Substitutions in a minibinder against a Flavobacteriaceae GIY-YIG domain-containing protein

A phenylalanine next to a proline, on a loop near the target's C-terminus, was the landmark of this site, which also included a second hydrophobic loop and several basic side chains. The target was a GIY-YIG domain-containing protein from Flavobacteriaceae, and the binder was a 69-residue helical miniprotein. All structures and binding effects here were computed, not measured.

Target sequence: MKDANIASASKTKTYNKVQKEIKKWMRKNSFLITKNARWYVGITNDPSRRKREHKNKNNIQCLYWKTWNMKSVRLSLALETHFHNKGLLDKDLKGGYDRKTSKHIYVYKKFPTLINKLK

Starting binder: SLEEELMRLMILADMVQEILEYGEDPKAPEAFRAFINDEVRAVLIRIKRNLFEAIAEKQKEVEAEEAAQ

Computed backbone of the complex, before any changes:
Amino acid sequence: MKDANIASASKTKTYNKVQKEIKKWMRKNSFLITKNARWYVGITNDPSRRKREHKNKNNIQCLYWKTWNMKSVRLSLALETHFHNKGLLDKDLKGGYDRKTSKHIYVYKKFPTLINKLK
Amino acid sequence: SLEEELMRLMILADMVQEILEYGEDPKAPEAFRAFINDEVRAVLIRIKRNLFEAIAEKQKEVEAEEAAQ
């Protein structure tokens, strides 16, 4: 983990603003309780392309998709790492090729994996 | 739009799923867990299944519209 990079980034106005806005977005769009594991955070240099990639891989639209321009790869990486440490990740999903140029951070709510009825 | 309709269906399904999960959560209020009894849970599961079927069909419509331009 790159906790020292998070500590440095957390001194910036942009990092703190976007962190708070992501948390607010999650609370607004959680009906009864906010569960970190129900959400995914990532970074990209092209939000529209990345949304399509997730839709195609997951075979379902991204629910409650929202993006922020961090204007800095360093800030994007730091904030993504922060949220991944909190559980907003998918262990089976690898990051895209554009991580070294990714100045946007995004979030979406994971749709329940059970497409069919409960057994 | 078809995409907006799809998102609304998905939001409803997400809400039903949260109710089912919270009804079994030990941190949830006792009255809430008692209300989500076996009969209520069965109804919610049926509703969720119907929503998933509608979502799958609506997604096919969205994909067909996109392909047709």

The binder's first helix lay across the site, with M10 against target F111, D14 and E18 paired with target K109, and I19 and Y22 on the target's F31–I33 loop. Each mutant was compared with the parent sequence, meaning the best design up to that point.

When E21D/I36V was made, predicted binding went down. E21, on the first helix, had formed a salt bridge with target R38, which the shorter aspartate only grazed. Binder loop position 36 stayed off the target, and neither substitution was tested alone.

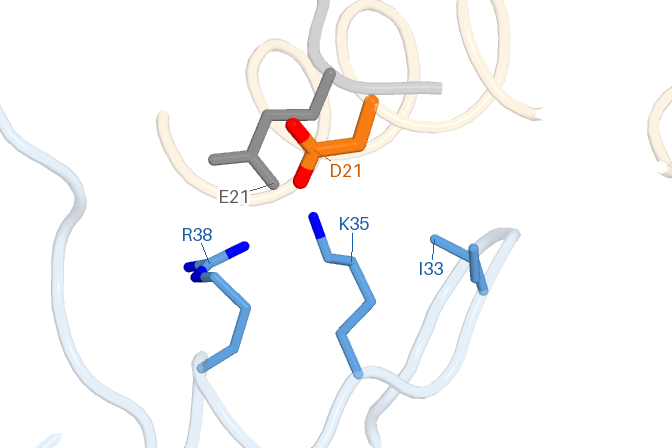
E21D beside target I33, K35 and R38, with the old side chain gray, the new one orange and target residues blue. In every panel, a dashed line is a polar contact in that particular model; the description keeps to bonds found in a majority of the models.

In this binder, I19T/Q59G reduced predicted binding. The smaller, polar threonine largely gave up isoleucine's hold on target F31 and L32. On the third helix, glycine removed Q59's contact with target I60 and its hydrogen bond to the backbone of target N59.

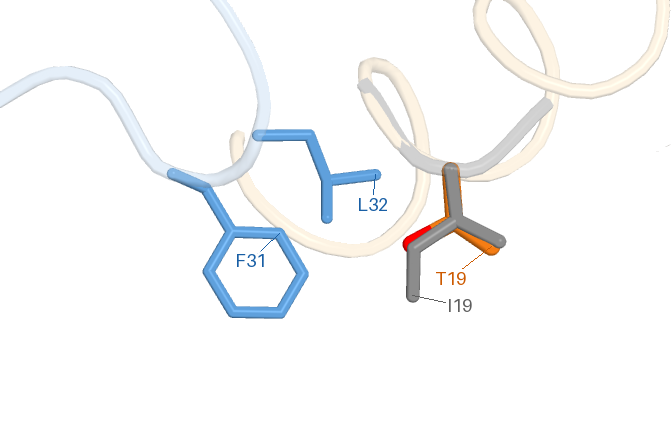
I19T with target F31 and L32.

Assessed next, M7D/E18D/E21D underperformed the parent sequence in the prediction. Binder position 7 let go of target Q61, and D18 lost the backbone hydrogen bond to target L32. D18 and D21 both formed salt bridges, so extra charge pairs were apparently not enough.

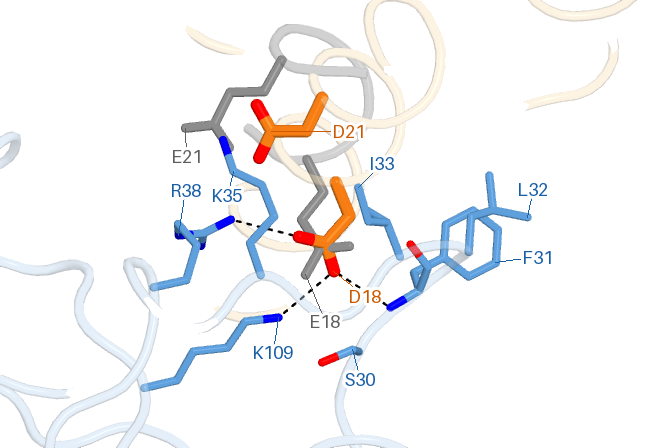
E18D and E21D with target S30–I33, K35, R38 and K109.

With M10V/F52E, modelled binding fell sharply. Methionine had spanned target I60, Q61, L63 and F111, whereas valine reached only the last two. On the third helix, F52 had rested on target F111 and P112, and glutamate left them for target L114. Thinning this hydrophobic cluster from both sides probably explained the drop.

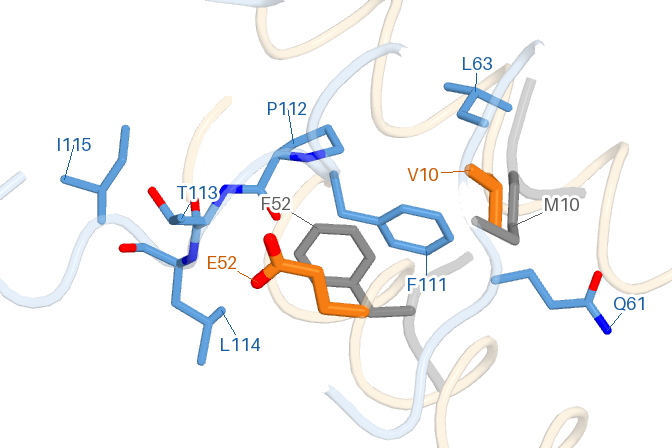
M10V and F52E with target Q61, L63 and F111–I115.

L6I/F52W/E53R weakened predicted binding. Isoleucine lost L6's contact with target Q61, and tryptophan kept target F111 but not P112, perhaps because it was too bulky. Binder position 53 made no lasting contact either way.

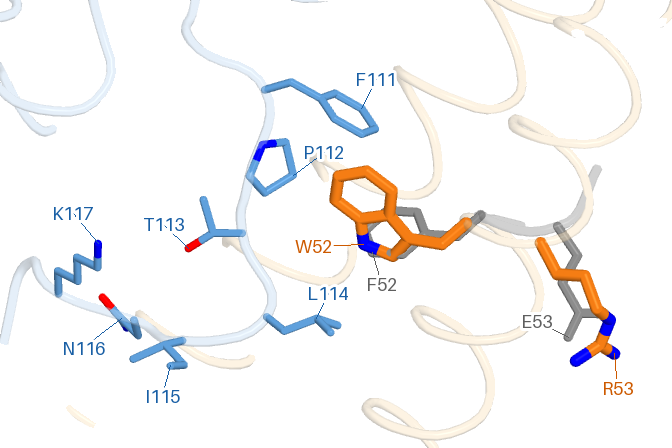
F52W and E53R with target F111–K117.

E18I/Y22K/F52W was predicted to fall far short of the parent sequence. It could not be placed reliably on the target, so any explanation rested on the old contacts. Isoleucine could not supply E18's salt bridge or its hydrogen bonds to the target backbone, and lysine replaced a ring that had covered target L32 and I33.

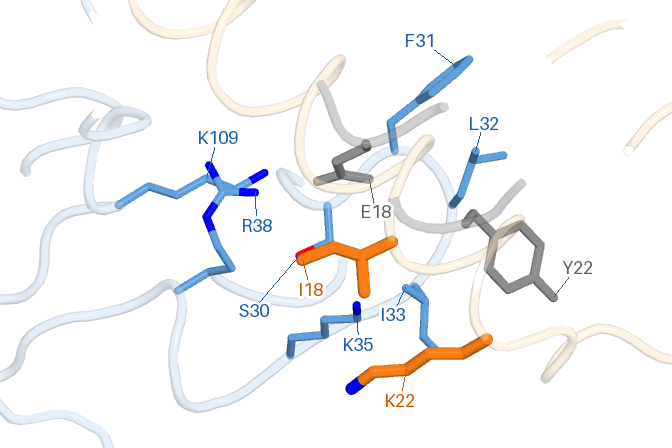
E18I and Y22K, overlaid on the parent's pose, with target S30–I33, K35, R38 and K109.

When I19G/Y22F/I45Q was introduced, computed binding went down. F22 covered target L32 and I33 as tyrosine had, but G19 lost target F31 and only brushed L32. Binder position 45 was away from the interface, although a polar residue there might have disturbed the fold.

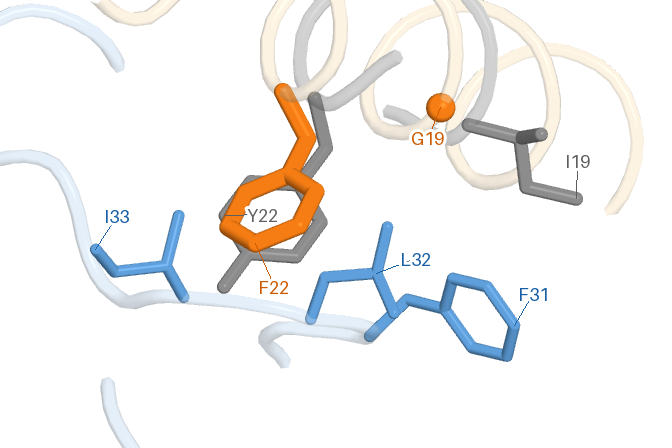
Y22F and I19G with target F31, L32 and I33.

M7W/Q17L/E21Y greatly reduced predicted binding. These first-helix positions had contacted target Q61, P112 and R38, respectively. The mutant had no dependable bound structure, so added bulk and the loss of an acid remained only possible causes.

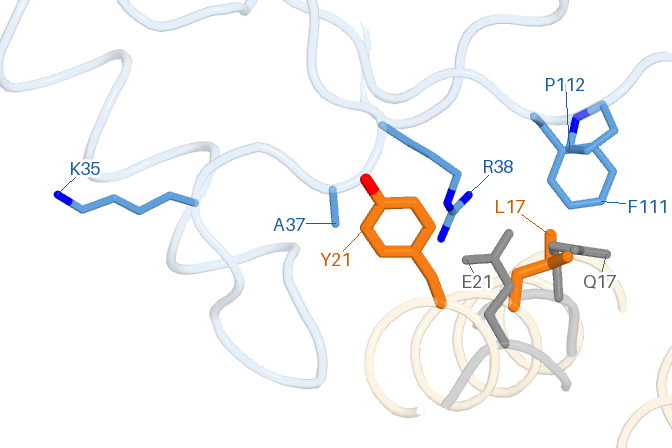
Q17L and E21Y with target K35, A37, R38, F111 and P112.

D14S/F32I underperformed the parent sequence in the calculation. D14 had bridged target R38 and K109, and the neutral serine made neither salt bridge. Binder F32, on the second helix, had only skimmed target L32, making the lost charge the likelier cause.

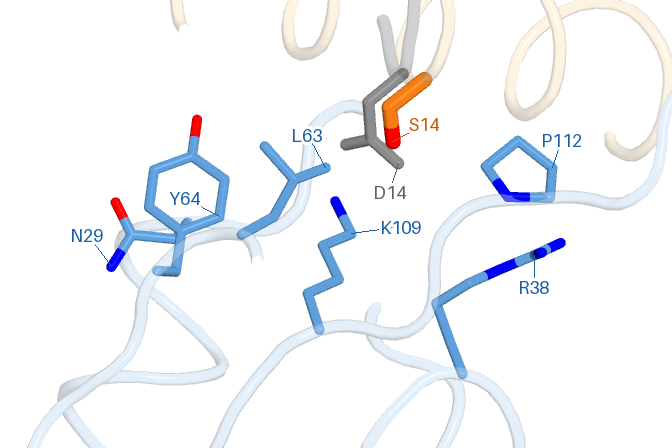
D14S with target N29, R38, L63, Y64, K109 and P112.

With E18D/Y22F/F32M, predicted binding stayed about where it was, and the parent was kept. D18 lost one backbone hydrogen bond but paired with target R38 as well as K109. F22 still lay on target L32 and I33, and M32 made no lasting contact. A shorter acid at 18 and a ring without its hydroxyl at 22 thus seemed tolerable.

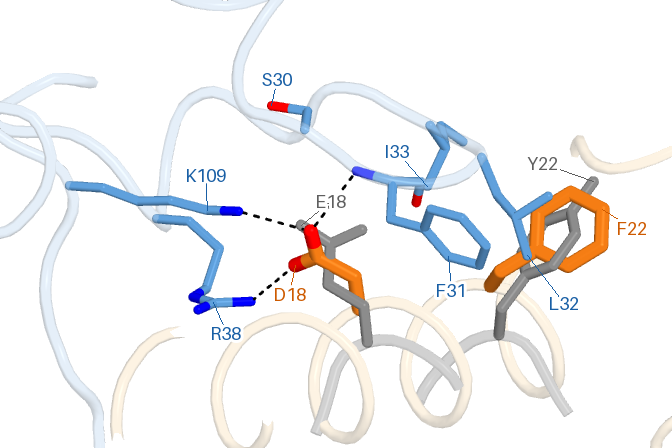
E18D and Y22F with target S30–I33, R38 and K109.

D14S/F52S cut modelled binding severely. Serine at 14 again lost both salt bridges, while serine at 52 left target F111 and P112 for L118. The drop exceeded that of D14S/F32I, suggesting that the hydrophobic contact mattered in addition to the charge.

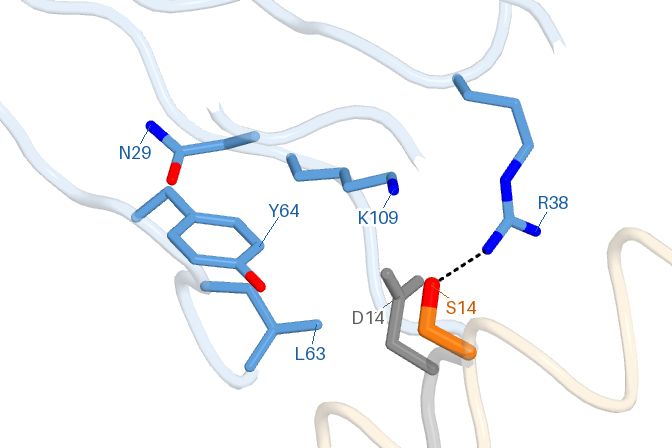
D14S with target N29, R38, L63, Y64 and K109.

R49E/I55T/E63N outperformed the parent sequence in the prediction and replaced it. All three positions were on the third helix. E49 stayed clear of the target, T55 kept isoleucine's contact with target F111, and N63 came only lightly against target K55. These contacts did not explain the gain.

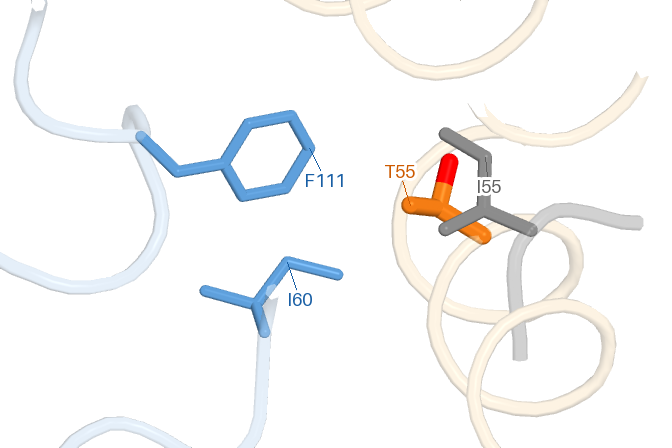
I55T with target I60 and F111.

When E18Q/Q59M/N63D was made in this new parent, predicted binding went down. Q18 still hydrogen-bonded to the target backbone but lost the salt bridge to target K109, and binder D14 lost target R38. M59 could not keep glutamine's hydrogen bond to the backbone of target Q61. A new salt bridge from D63 to target K55 evidently did not compensate.

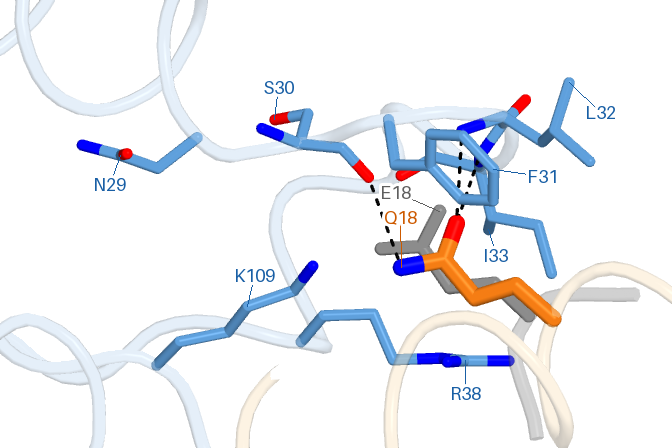
E18Q with target N29–I33, R38 and K109.

A42G/N50G strongly reduced predicted binding. Neither position had a lasting target contact before or after. Glycine favors helices poorly, so two of them may have loosened the third helix, which presented F52 and T55 to the target.

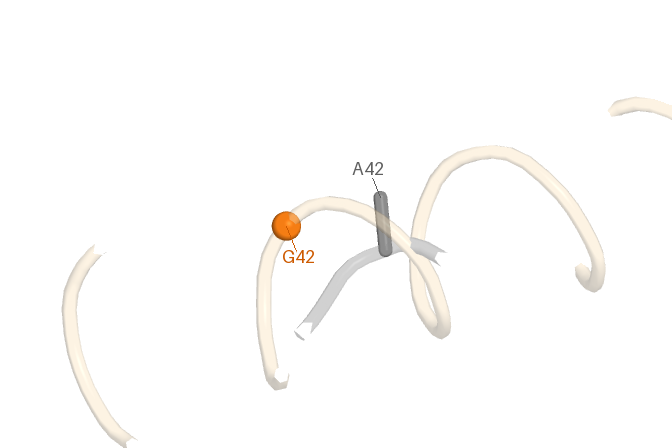
A42G, with no target residue near enough to be drawn.

E21D/F52L was computed to outperform the parent sequence and became the new parent. Leucine kept phenylalanine's contacts with target F111, P112 and T113, while D21 switched the salt bridge from target R38 to K35. Binder N63 also gained a hydrogen bond to target K55. E21D had appeared in two weaker mutants, which hinted at a better fit for leucine, but the background had changed and neither substitution was isolated.

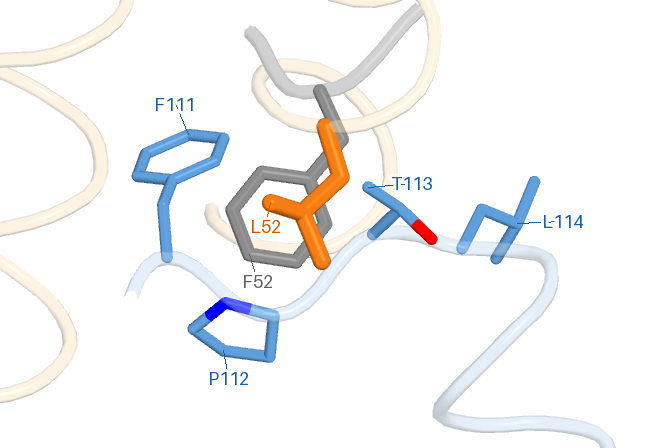
F52L with target F111, P112, T113 and L114.

With D14V/E18D/D21L, predicted binding dropped steeply, and no reliable complex emerged. The three parent acids had paired with target R38, K109 and K35. Since E18D had been tolerated once, replacing the other two with hydrophobic residues was the more plausible cause.

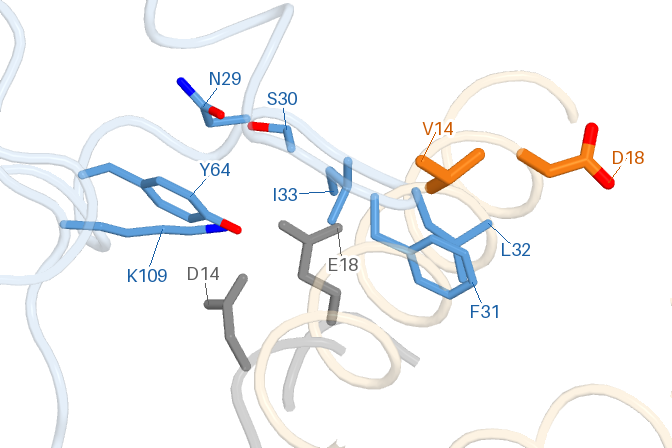
E18D and D14V, overlaid on the parent's pose, with target N29–I33, Y64 and K109.

Y22A/A42G also greatly reduced predicted binding and left the binding mode uncertain. Alanine was presumably too small to cover target L32 and I33 as tyrosine had. However, A42G had already appeared in another very weak mutant, so the lost ring could not take all the blame.

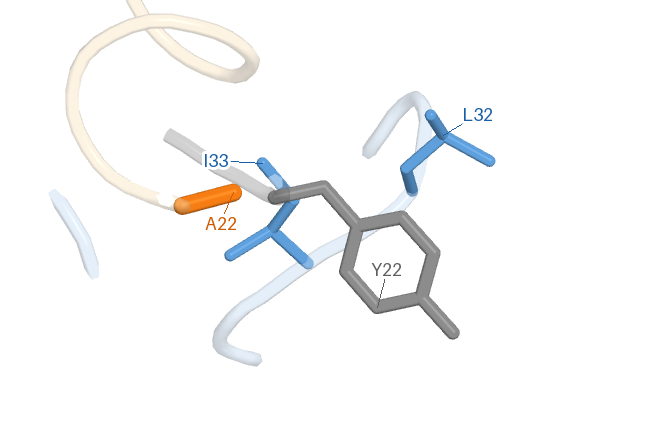
Y22A with target L32 and I33.

The best design overall carried E21D/R49E/F52L/I55T/E63N. It was predicted to bind far better than the starting binder, with a confidently modelled interface.

Final binder: SLEEELMRLMILADMVQEILDYGEDPKAPEAFRAFINDEVRAVLIRIKENLLEATAEKQKEVNAEEAAQ

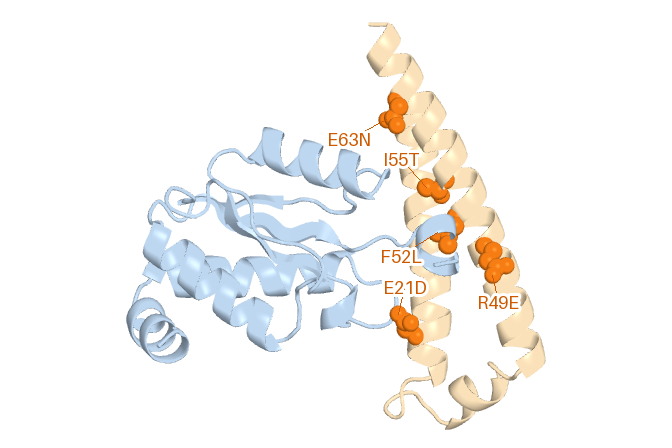
The final complex, with the target pale blue, the binder pale orange and the side chains changed from the start as orange spheres.

For this target, the predictions favored acids on the first helix, flanked by two hydrophobic patches. Binder D14 paired with target R38 and K109, an acid at 18 held K109 and the backbone of the F31 loop, and D21 reached target K35. The patch around target F111 suited a long methionine at binder position 10 and leucine or phenylalanine at 52, with threonine accepted at 55. The target's F31–I33 patch suited isoleucine at binder position 19 and an aromatic ring at 22. At the edge, binder Q59 and N63 supplied hydrogen bonds.

The predictions disfavored mutants that neutralized binder position 14 or 18, shrank 10 or 19, removed the ring at 22, put a polar residue or tryptophan at 52, or introduced glycine into the helices. Every mutant combined substitutions, so these preferences remained inferences.